Researcher: The target is the copper chaperone CopZ from Staphylococcus haemolyticus: MINKVINVEGMSCDHCRNAVESALAKLNGVTSAEVDLDKNQVRVDYDENRVSVEQMKEAIEDQGYDVK

The starting antibody Fv, numbered sequentially along each chain, is: VH: QVQLVQSGAEVKKPGASVKVSCKASGYTLTSFYLNWMRQAPGQGLEWMGWIDPKYDTATYADKFQGRVTFTLDTSISTAYMELSRLRSDDTAVYYCARPLGGREGDGQGFEIWGQGTLVTVSS VL: DVVMTQSPLSLPVTLGQPASISCRSSQSLQLLGRINFVHWYLQKPGQSPQLLIYLGSNRASGVPDRFSGSGSGTDFTLKISRVEAEDVGVYYCMQDLQEPYTFGQGTKLEIK

Predicted complex (target, then binder):
């Protein structure tokens, strides 16, 4: 299990949080996803054998947000 | 104003096919999955599947696999649902719907619905 | 398939009174211990469904605050604190955690 902070631009509201958190929650191997709107970040806990950082970034980008 | 506008009512005979259109306006069609539902008269809602307009790929509920096809014409911002080998129990109002927030067709429900297209299948 | 069971199926209510609608799923709709993939819609007579509540408790844009959602796991509730004439219609819960996405049978709310 790894804890990682992903920087995400363009999240400005509760809908943005809900979109990012729900998209990450559906990835197999993600065990926690918590958006911090003030910091433009999402903190994730994940199993590196089941999901990659690239997959998580793609899921966030598929919601329309830029990952840094 | 974001909206989905569907084609008009249709009457079909058993064994025929129907193709319902869903035109997106006020947003970019490829930015969101598009879901299709139906509602038989006096009945509840039934999910038929979704299409990802960005990659032109679709998922169909097992009940409709082999009879339904989702297609696109992105040049006119329009999606289509075609249902073949129609039966009388396919009589329903058919809806297209776009999810709330984000491109994928799940996770936060459906915010924008078309007005519905009545398809009547009768002898 | 996830079965969504609503109760009651018919709900006559006096104007100005509260209303409560229950939705129970055949399996948990909760991920990460807190995110519930259940949504509520109102279908007014002659109209398409409109989203009221998403992810169990979040009001959709433009939805009056007299509507609220609660619950987790397999048991979910939609409440209307004070029913108005415009609230008449059929209410549906829906899950989109697992394909096929499924709806409850509907609850017809009427003014008596």
């Amino acid at each position: 299990m790894i804890n990682k902070v992903i920087n995400v631009e363009g999240m400005s509201c509760d809908h943005c949080r809900n979109a990012v958190e729900s998209a990450l929650a559906k990835l197999n191997g993600v065990t926690s996803a918590e958006v911090d709107l003030d910091k433009n970040q999402v903190r994730v806990d994940y199993d590196e054998n089941r999901v990659s950082v690239e997959q998580m970034k793609e899921a966030i980008e598929d919601q329309g947000y830029d990952v840094k | 104003q974001v909206q989905l506008v569907q084609s008009g009512a249709e009457v079909k005979k058993p064994g025929a096919s129907v193709k319902v259109s869903c035109k997106a306006s006020g947003y970019t069609l490829t930015s969101f999955y598009l879901n299709w539902m139906r509602q038989a008269p006096g009945q509840g809602l039934e999910w038929m599947g979704w299409i990802d307009p960005k990659y032109d790929t679709a998922t169909y509920a097992d009940k409709f696999q082999g009879r339904v096809t989702f297609t696109l014409d992105t040049s006119i911002s329009t999606a289509y649902m075609e249902l073949s080998r129609l039966r009388s129990d396919d009589t329903a109002v058919y809806y297209c719907a776009r999810p709330l927030g984000g491109r994928e067709g799940d996770g936060q429900g459906f915010e924008i619905w078309g007005q519905g297209t009545l398809v009547t299948v009768s002898s | 398939d996830v079965v969504m069971t609503q109760s009651p199926l018919s709900l006559p209510v006096t104007l100005g009174q509260p209303a409560s609608i229950s939705c129970r799923s055949s399996q948990s709709l909760q991920l990460l211990g807190r995110i519930n993939f259940v949504h509520w819609y109102l279908q007014k007579p002659g109209q398409s469904p409109q989203l009221l509540i998403y992810l169990g408790s979040n009001r959709a844009s433009g939805v009056p605050d007299r509507f609220s959602g609660s619950g987790s796991g397999t048991d979910f509730t939609l409440k209307i604190s004070r029913v108005e004439a415009e609230d008449v219609g059929v209410y549906y819960c829906m899950q989109d955690l697992q394909e096929p996405y499924t709806f409850g049978q509907g609850t017809k709310l009427e003014i008596k």

Modeller: All structures and binding changes here are computed predictions, not observations.

Researcher: How does light D96Q look for binding?

Modeller: Mildly promising: predicted binding improves slightly, making this the reference. Either residue at this CDR-L3 position hydrogen-bonds to target K26 through its backbone, so the side chain offers no clear explanation.

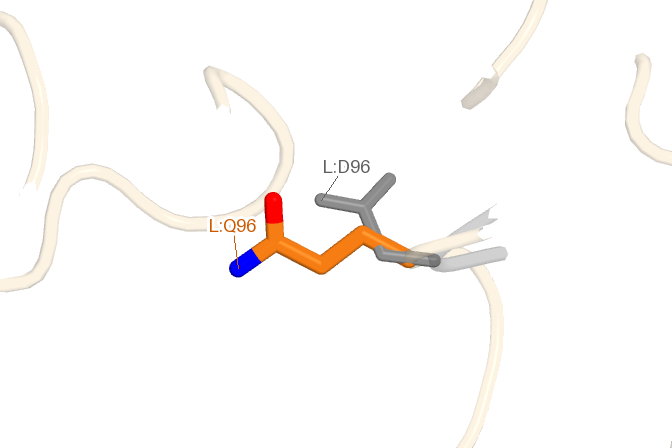
Light D96Q, old side chain gray and new orange, with no target residues (blue in other close-ups) near enough to draw. These views use one predicted model apiece and draw its polar contacts as dashes; the text follows the consensus of the predictions, so the two can differ.

Researcher: Relative to the reference, would heavy R103S be expected to raise or lower binding?

Modeller: Neither, most likely, so arginine stays. Serine in CDR-H3 gives up the salt bridge to target D62 but still hydrogen-bonds to its backbone. Heavy K54 picks up a bridge to that aspartate, perhaps compensating.

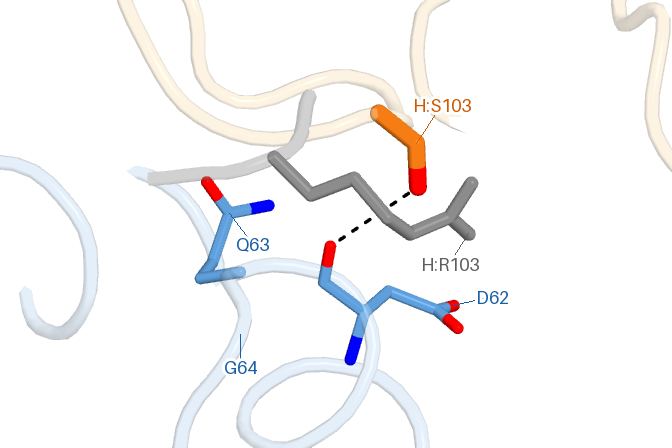
Heavy R103S with target D62, Q63 and G64.

Researcher: Does the light L32K variant bind more tightly than the reference?

Modeller: No, it is predicted to bind far less tightly and is dropped. The CDR-L1 leucine lies against target A25, T31 and S32. A charge may suit that patch poorly, but lysine cannot be placed reliably, so its contacts are unknown.

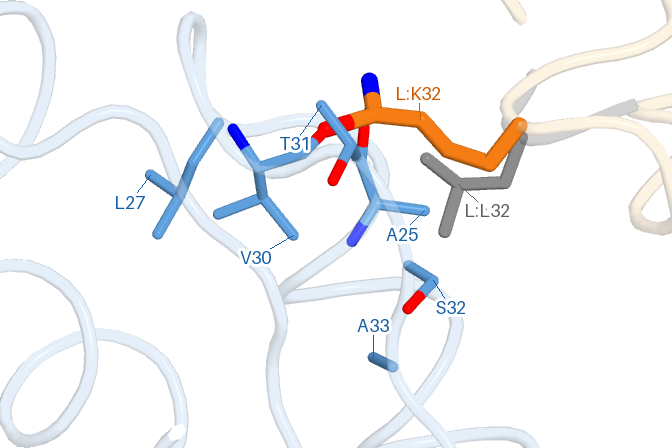
Light L32K with target residues including A25, T31 and S32.

Researcher: Does heavy R103A bind more tightly or more loosely than the reference?

Modeller: More loosely, by prediction, so arginine remains. Alanine only grazes target D62 and Q63, losing the salt bridge and hydrogen bonds. Unlike serine, it has no polar group to offer instead, which may explain the difference.

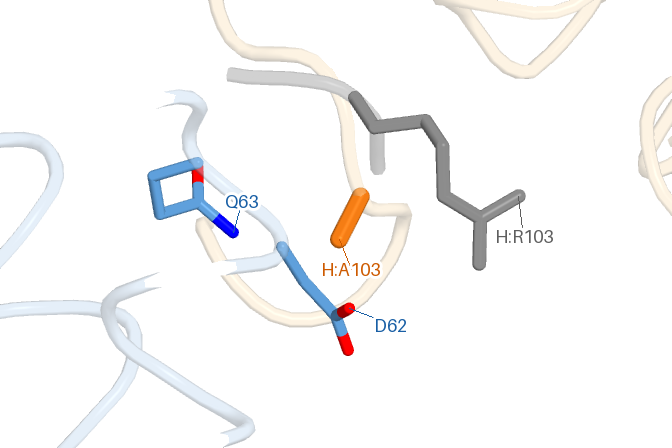
Heavy R103A with target D62 and Q63, the old binder overlaid on the new pose.

Researcher: Tell me plainly whether light Q96Y helps or harms binding.

Modeller: Neither, really, in the prediction, and glutamine stays. Tyrosine keeps the same backbone hydrogen bond to target K26, and its ring adds no contact.

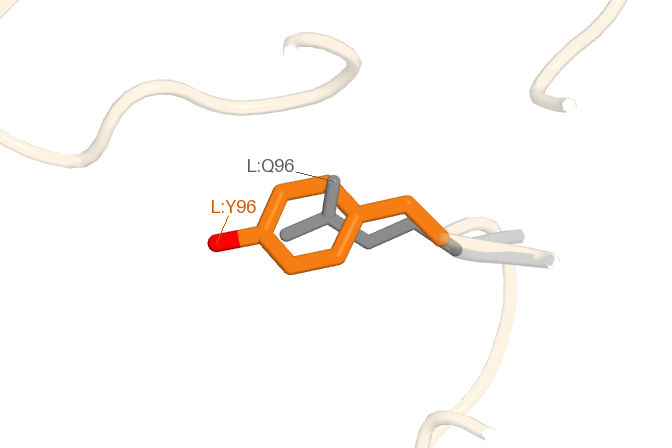
Light Q96Y, with no target residue near enough to draw.

Researcher: How does heavy G105L look for binding?

Modeller: Poor; predicted binding deteriorates, so glycine is kept. Its backbone hydrogen bond from CDR-H3 to target Q63 disappears, and leucine finds no lasting partner. Heavy R103 and D106 also lose their salt bridges, suggesting that the bulk disturbs the loop.

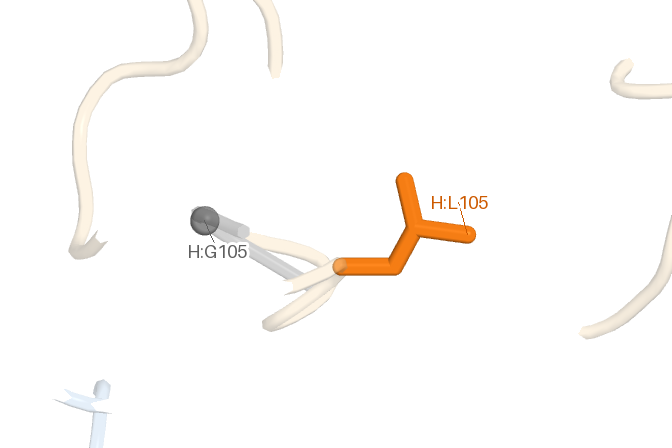
Heavy G105L, the old binder overlaid on the new pose, with no target residue near enough to draw.

Researcher: Would heavy D106G, heavy Q108L and light N58F together be expected to raise or lower binding?

Modeller: Raise it greatly, most likely, and this becomes the reference. Heavy G106 gives up a salt bridge to target K26 but retains the backbone bond to target S22. Heavy L108 rests on target N18 and A19, without glutamine's hydrogen bond. In CDR-L2, light F58 settles against target N18, which asparagine hardly reaches. Nonpolar cover over this helix may be the benefit, but the step isolates no single edit.

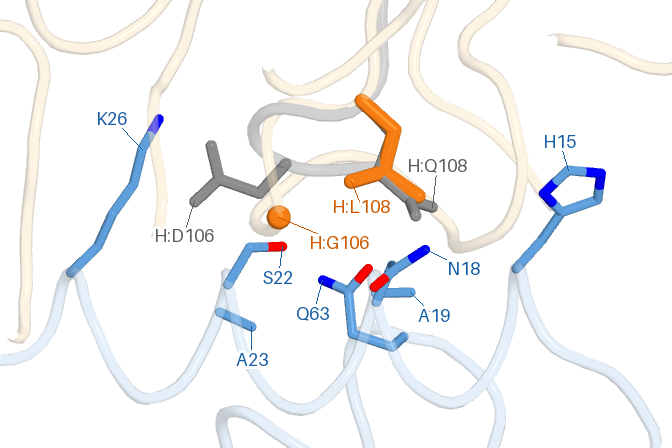
Heavy Q108L and D106G with target residues including N18, A19, S22 and K26.

Researcher: Does the heavy L108G variant bind more tightly than the reference?

Modeller: No, less tightly in the model, so leucine stays. Glycine has no side chain to cover target N18 and A19. Other contacts are unchanged, which points to that lost packing.

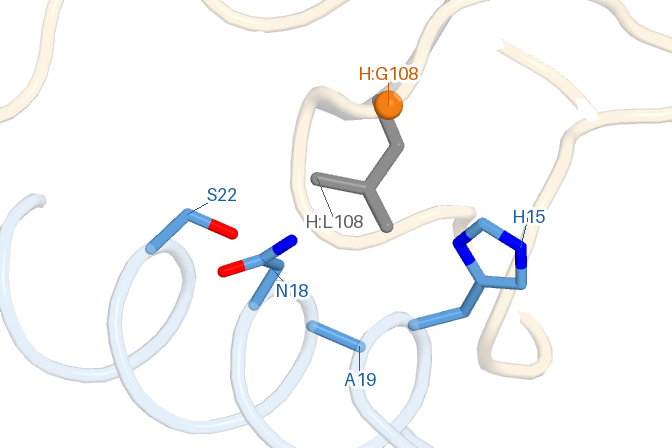
Heavy L108G with target H15, N18, A19 and S22.

Researcher: With heavy E104S, G106D and L108A combined, is binding tighter or looser?

Modeller: Neither; it is predicted to bind about as well, and the reference stands. Heavy S104 hydrogen-bonds to target Q63, which glutamate only brushes, and heavy D106 restores the salt bridge to target K26. Heavy A108 loses hold of target N18 and A19. These changes may cancel.

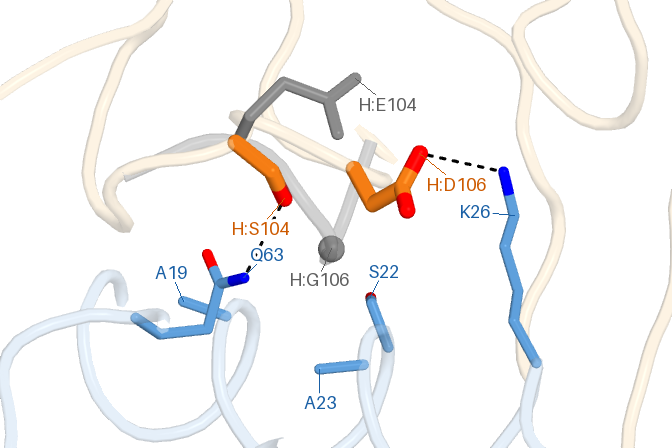
Heavy G106D and E104S with target residues including S22, K26 and Q63.

Researcher: Tell me plainly whether heavy L108E helps or harms.

Modeller: It harms predicted binding and is discarded. Glutamate still lies against target N18 and A19, but probably pays for burying a charge. Light Y54 also loses its hydrogen bond to target N18, and heavy R103 its bridge to target D62.

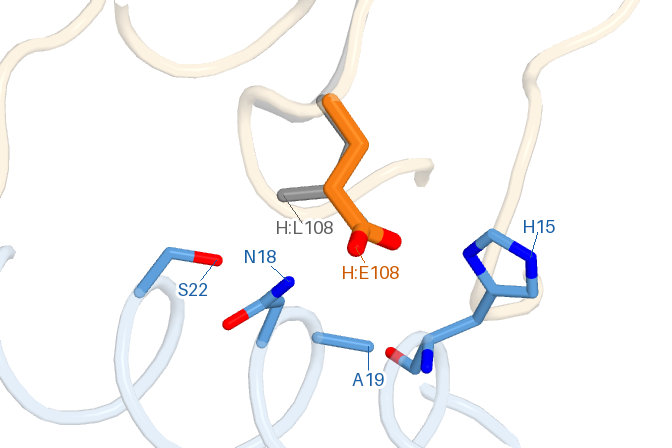
Heavy L108E with target H15, N18, A19 and S22.

Researcher: How does light I35T look for binding?

Modeller: Very poor; computed binding deteriorates sharply, so isoleucine stays. It presses against target E21 and S22 from CDR-L1, whereas threonine merely skims the serine. Light L55 also loses contact with target N18. The smaller, more polar side chain seems unable to fill this space.

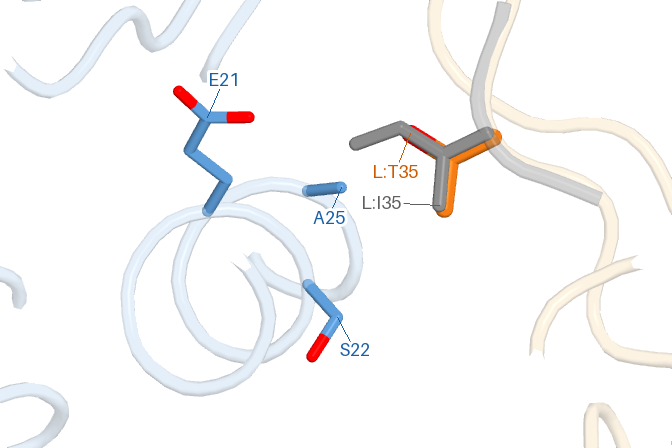
Light I35T with target E21, S22 and A25.

Researcher: Would light L32Y be expected to raise or lower binding?

Modeller: Lower it greatly, most likely, so leucine is retained. Tyrosine keeps target A25 and T31 but trades target S32 for V30 and a hydrogen bond to the G29 backbone. Light R34 loses its salt bridge to target E21, as does heavy R103 to target D62. The larger ring may shift the fit.

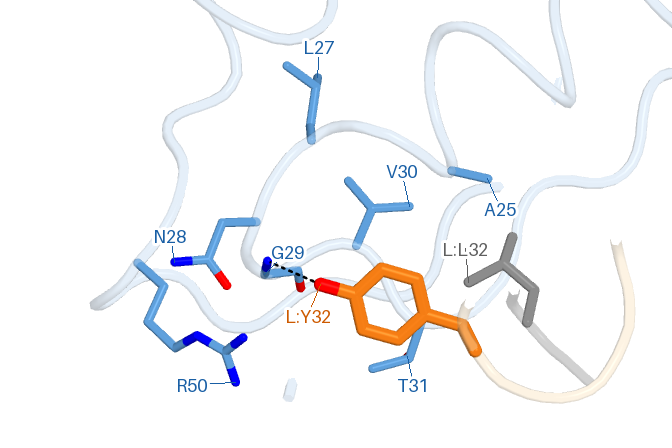
Light L32Y with target residues including A25, G29, V30 and T31.

Researcher: Does the heavy Y33Q variant bind more tightly than the reference?

Modeller: No, about as tightly by prediction, so it is not adopted. Neither residue at this CDR-H1 position holds a steady target contact. Target D62 gains heavy K54 and Y55 as partners while losing bonds to heavy R103, possibly an even exchange.

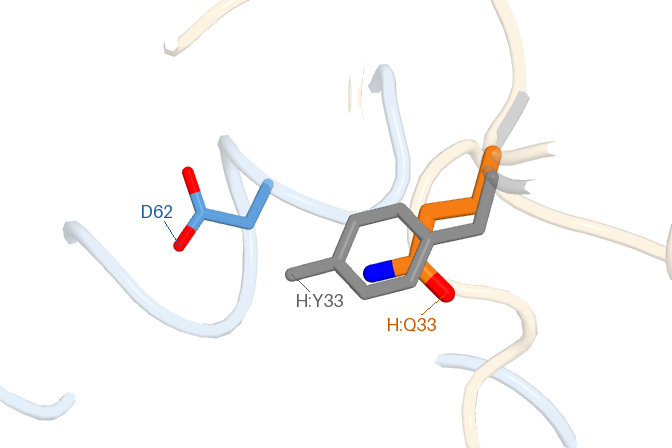
Heavy Y33Q with target D62.

Researcher: Does light Q96D bind more tightly or more loosely than the reference?

Modeller: More tightly, the model predicts, so the starting aspartate returns in a new reference. It scarcely reaches target K26, to which glutamine's backbone bonds, so its own contacts do not explain the gain. CDR-H3 rearranges its backbone bonds, with heavy G102 reaching target Q63 and heavy G106 switching from target S22 to K26. Given the first step, the preference here seems to depend on the rest of the design.

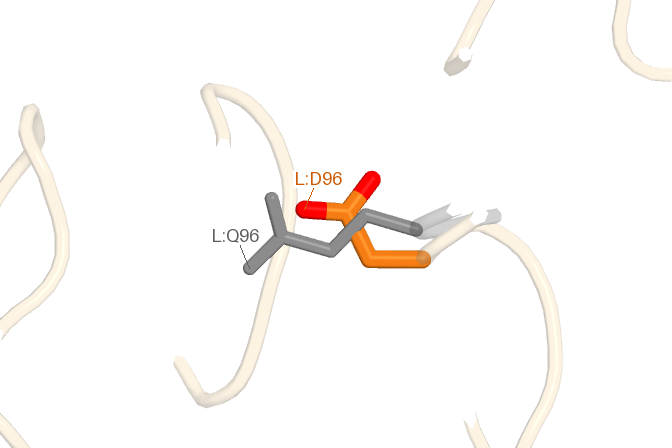
Light Q96D, with no target residue near enough to draw.

Researcher: Tell me plainly whether heavy Y33D helps or harms.

Modeller: It helps predicted binding and joins the reference. Like tyrosine, aspartate has no stable target contact, so the effect is presumably indirect. Target K26 gains backbone bonds from heavy G105 and light D96 while losing one from heavy G106. The contacts leave unclear why aspartate helps where glutamine does not.

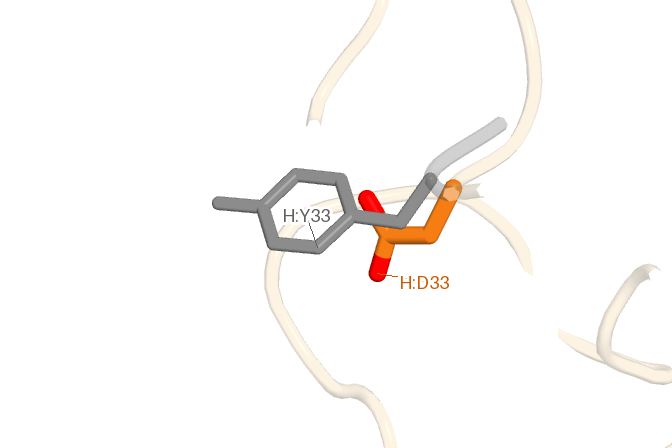
Heavy Y33D, with no target residue near enough to draw.

Researcher: How does heavy R103S look on this reference?

Modeller: Very poor; modelled binding falls steeply, and arginine stays. Serine hydrogen-bonds to the backbone of target D62, but loses the packing and salt bridge there and the bond to target Q63. Heavy K54 again bridges to target D62, so that is no dependable substitute. Heavy E104 now nears that same negative charge, and heavy G105 releases target K26, which may help explain why an earlier neutral edit is costly here.

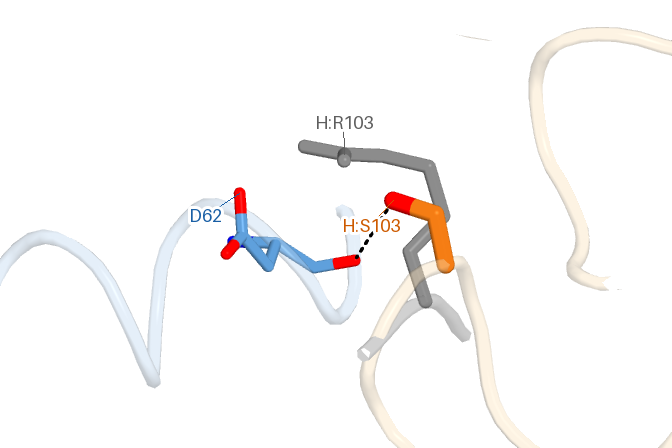
Heavy R103S with target D62.

Researcher: Would heavy L108P be expected to raise or lower binding?

Modeller: Neither; it would likely leave binding unchanged, so the reference holds. Proline loses target N18 but keeps nonpolar contact with target A19. New bonds from heavy K54 and Y55 to target E58 may offset the loss.

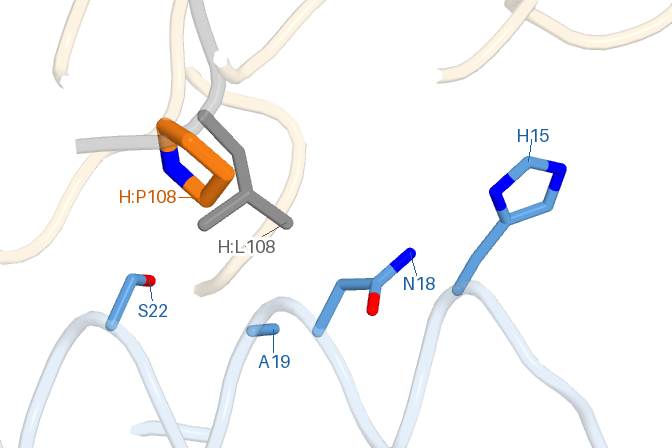
Heavy L108P with target H15, N18, A19 and S22.

Researcher: Does the heavy L108Q variant bind more tightly than the reference?

Modeller: No, far less tightly in the prediction, so leucine remains. Glutamine touches target A19 and hydrogen-bonds to its backbone but leaves target N18. Since proline also loses that contact without penalty, polarity may be the larger problem.

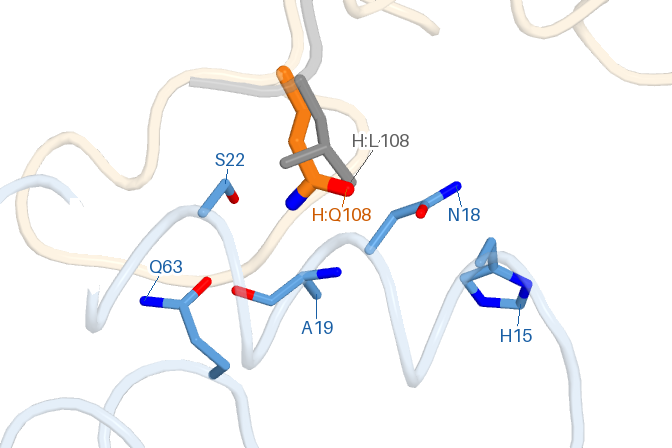
Heavy L108Q with target residues including N18, A19 and S22.

Researcher: Which design comes out best overall?

Modeller: The one carrying heavy Y33D, D106G and Q108L with light N58F, predicted to bind far better than the start: VH: QVQLVQSGAEVKKPGASVKVSCKASGYTLTSFDLNWMRQAPGQGLEWMGWIDPKYDTATYADKFQGRVTFTLDTSISTAYMELSRLRSDDTAVYYCARPLGGREGGGLGFEIWGQGTLVTVSS VL: DVVMTQSPLSLPVTLGQPASISCRSSQSLQLLGRINFVHWYLQKPGQSPQLLIYLGSFRASGVPDRFSGSGSGTDFTLKISRVEAEDVGVYYCMQDLQEPYTFGQGTKLEIK

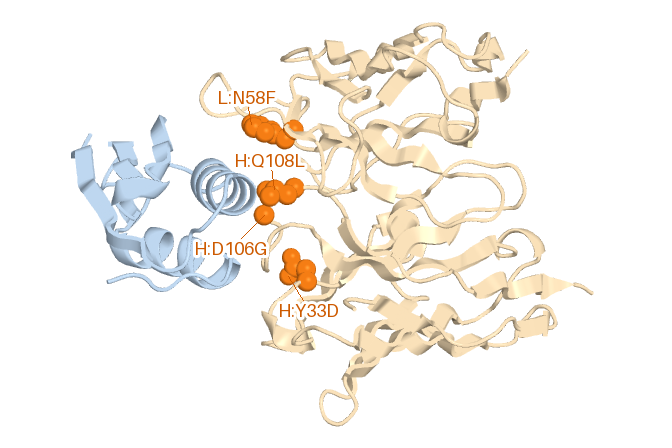
The final complex, target pale blue and binder pale orange, with side chains that differ from the start as orange spheres.

Researcher: What does this target want from a binder?

Modeller: The predictions favor snug, largely nonpolar cover along the target helix from H15 to K26 and its neighboring strand. That means leucine at light 32, isoleucine at light 35, and leucine at heavy 108, where proline is tolerated. Light L31, F37, Y54, L55 and F58 complete that surface, though none is tested alone.

They also favor arginine at heavy 103, pairing with target D62, while light R34 pairs with target E21. Target K26 and Q63 take backbone hydrogen bonds, and glycine suits heavy 105 better than leucine does. Aspartates at heavy 33 and light 96 appear to help indirectly, the latter depending on context.

The choices to avoid are lysine or tyrosine at light 32, threonine at light 35, glycine, glutamate or glutamine at heavy 108, and small replacements at heavy 103. In these predictions, an added hydrogen bond does not by itself repay the loss of a well-fitted nonpolar side chain.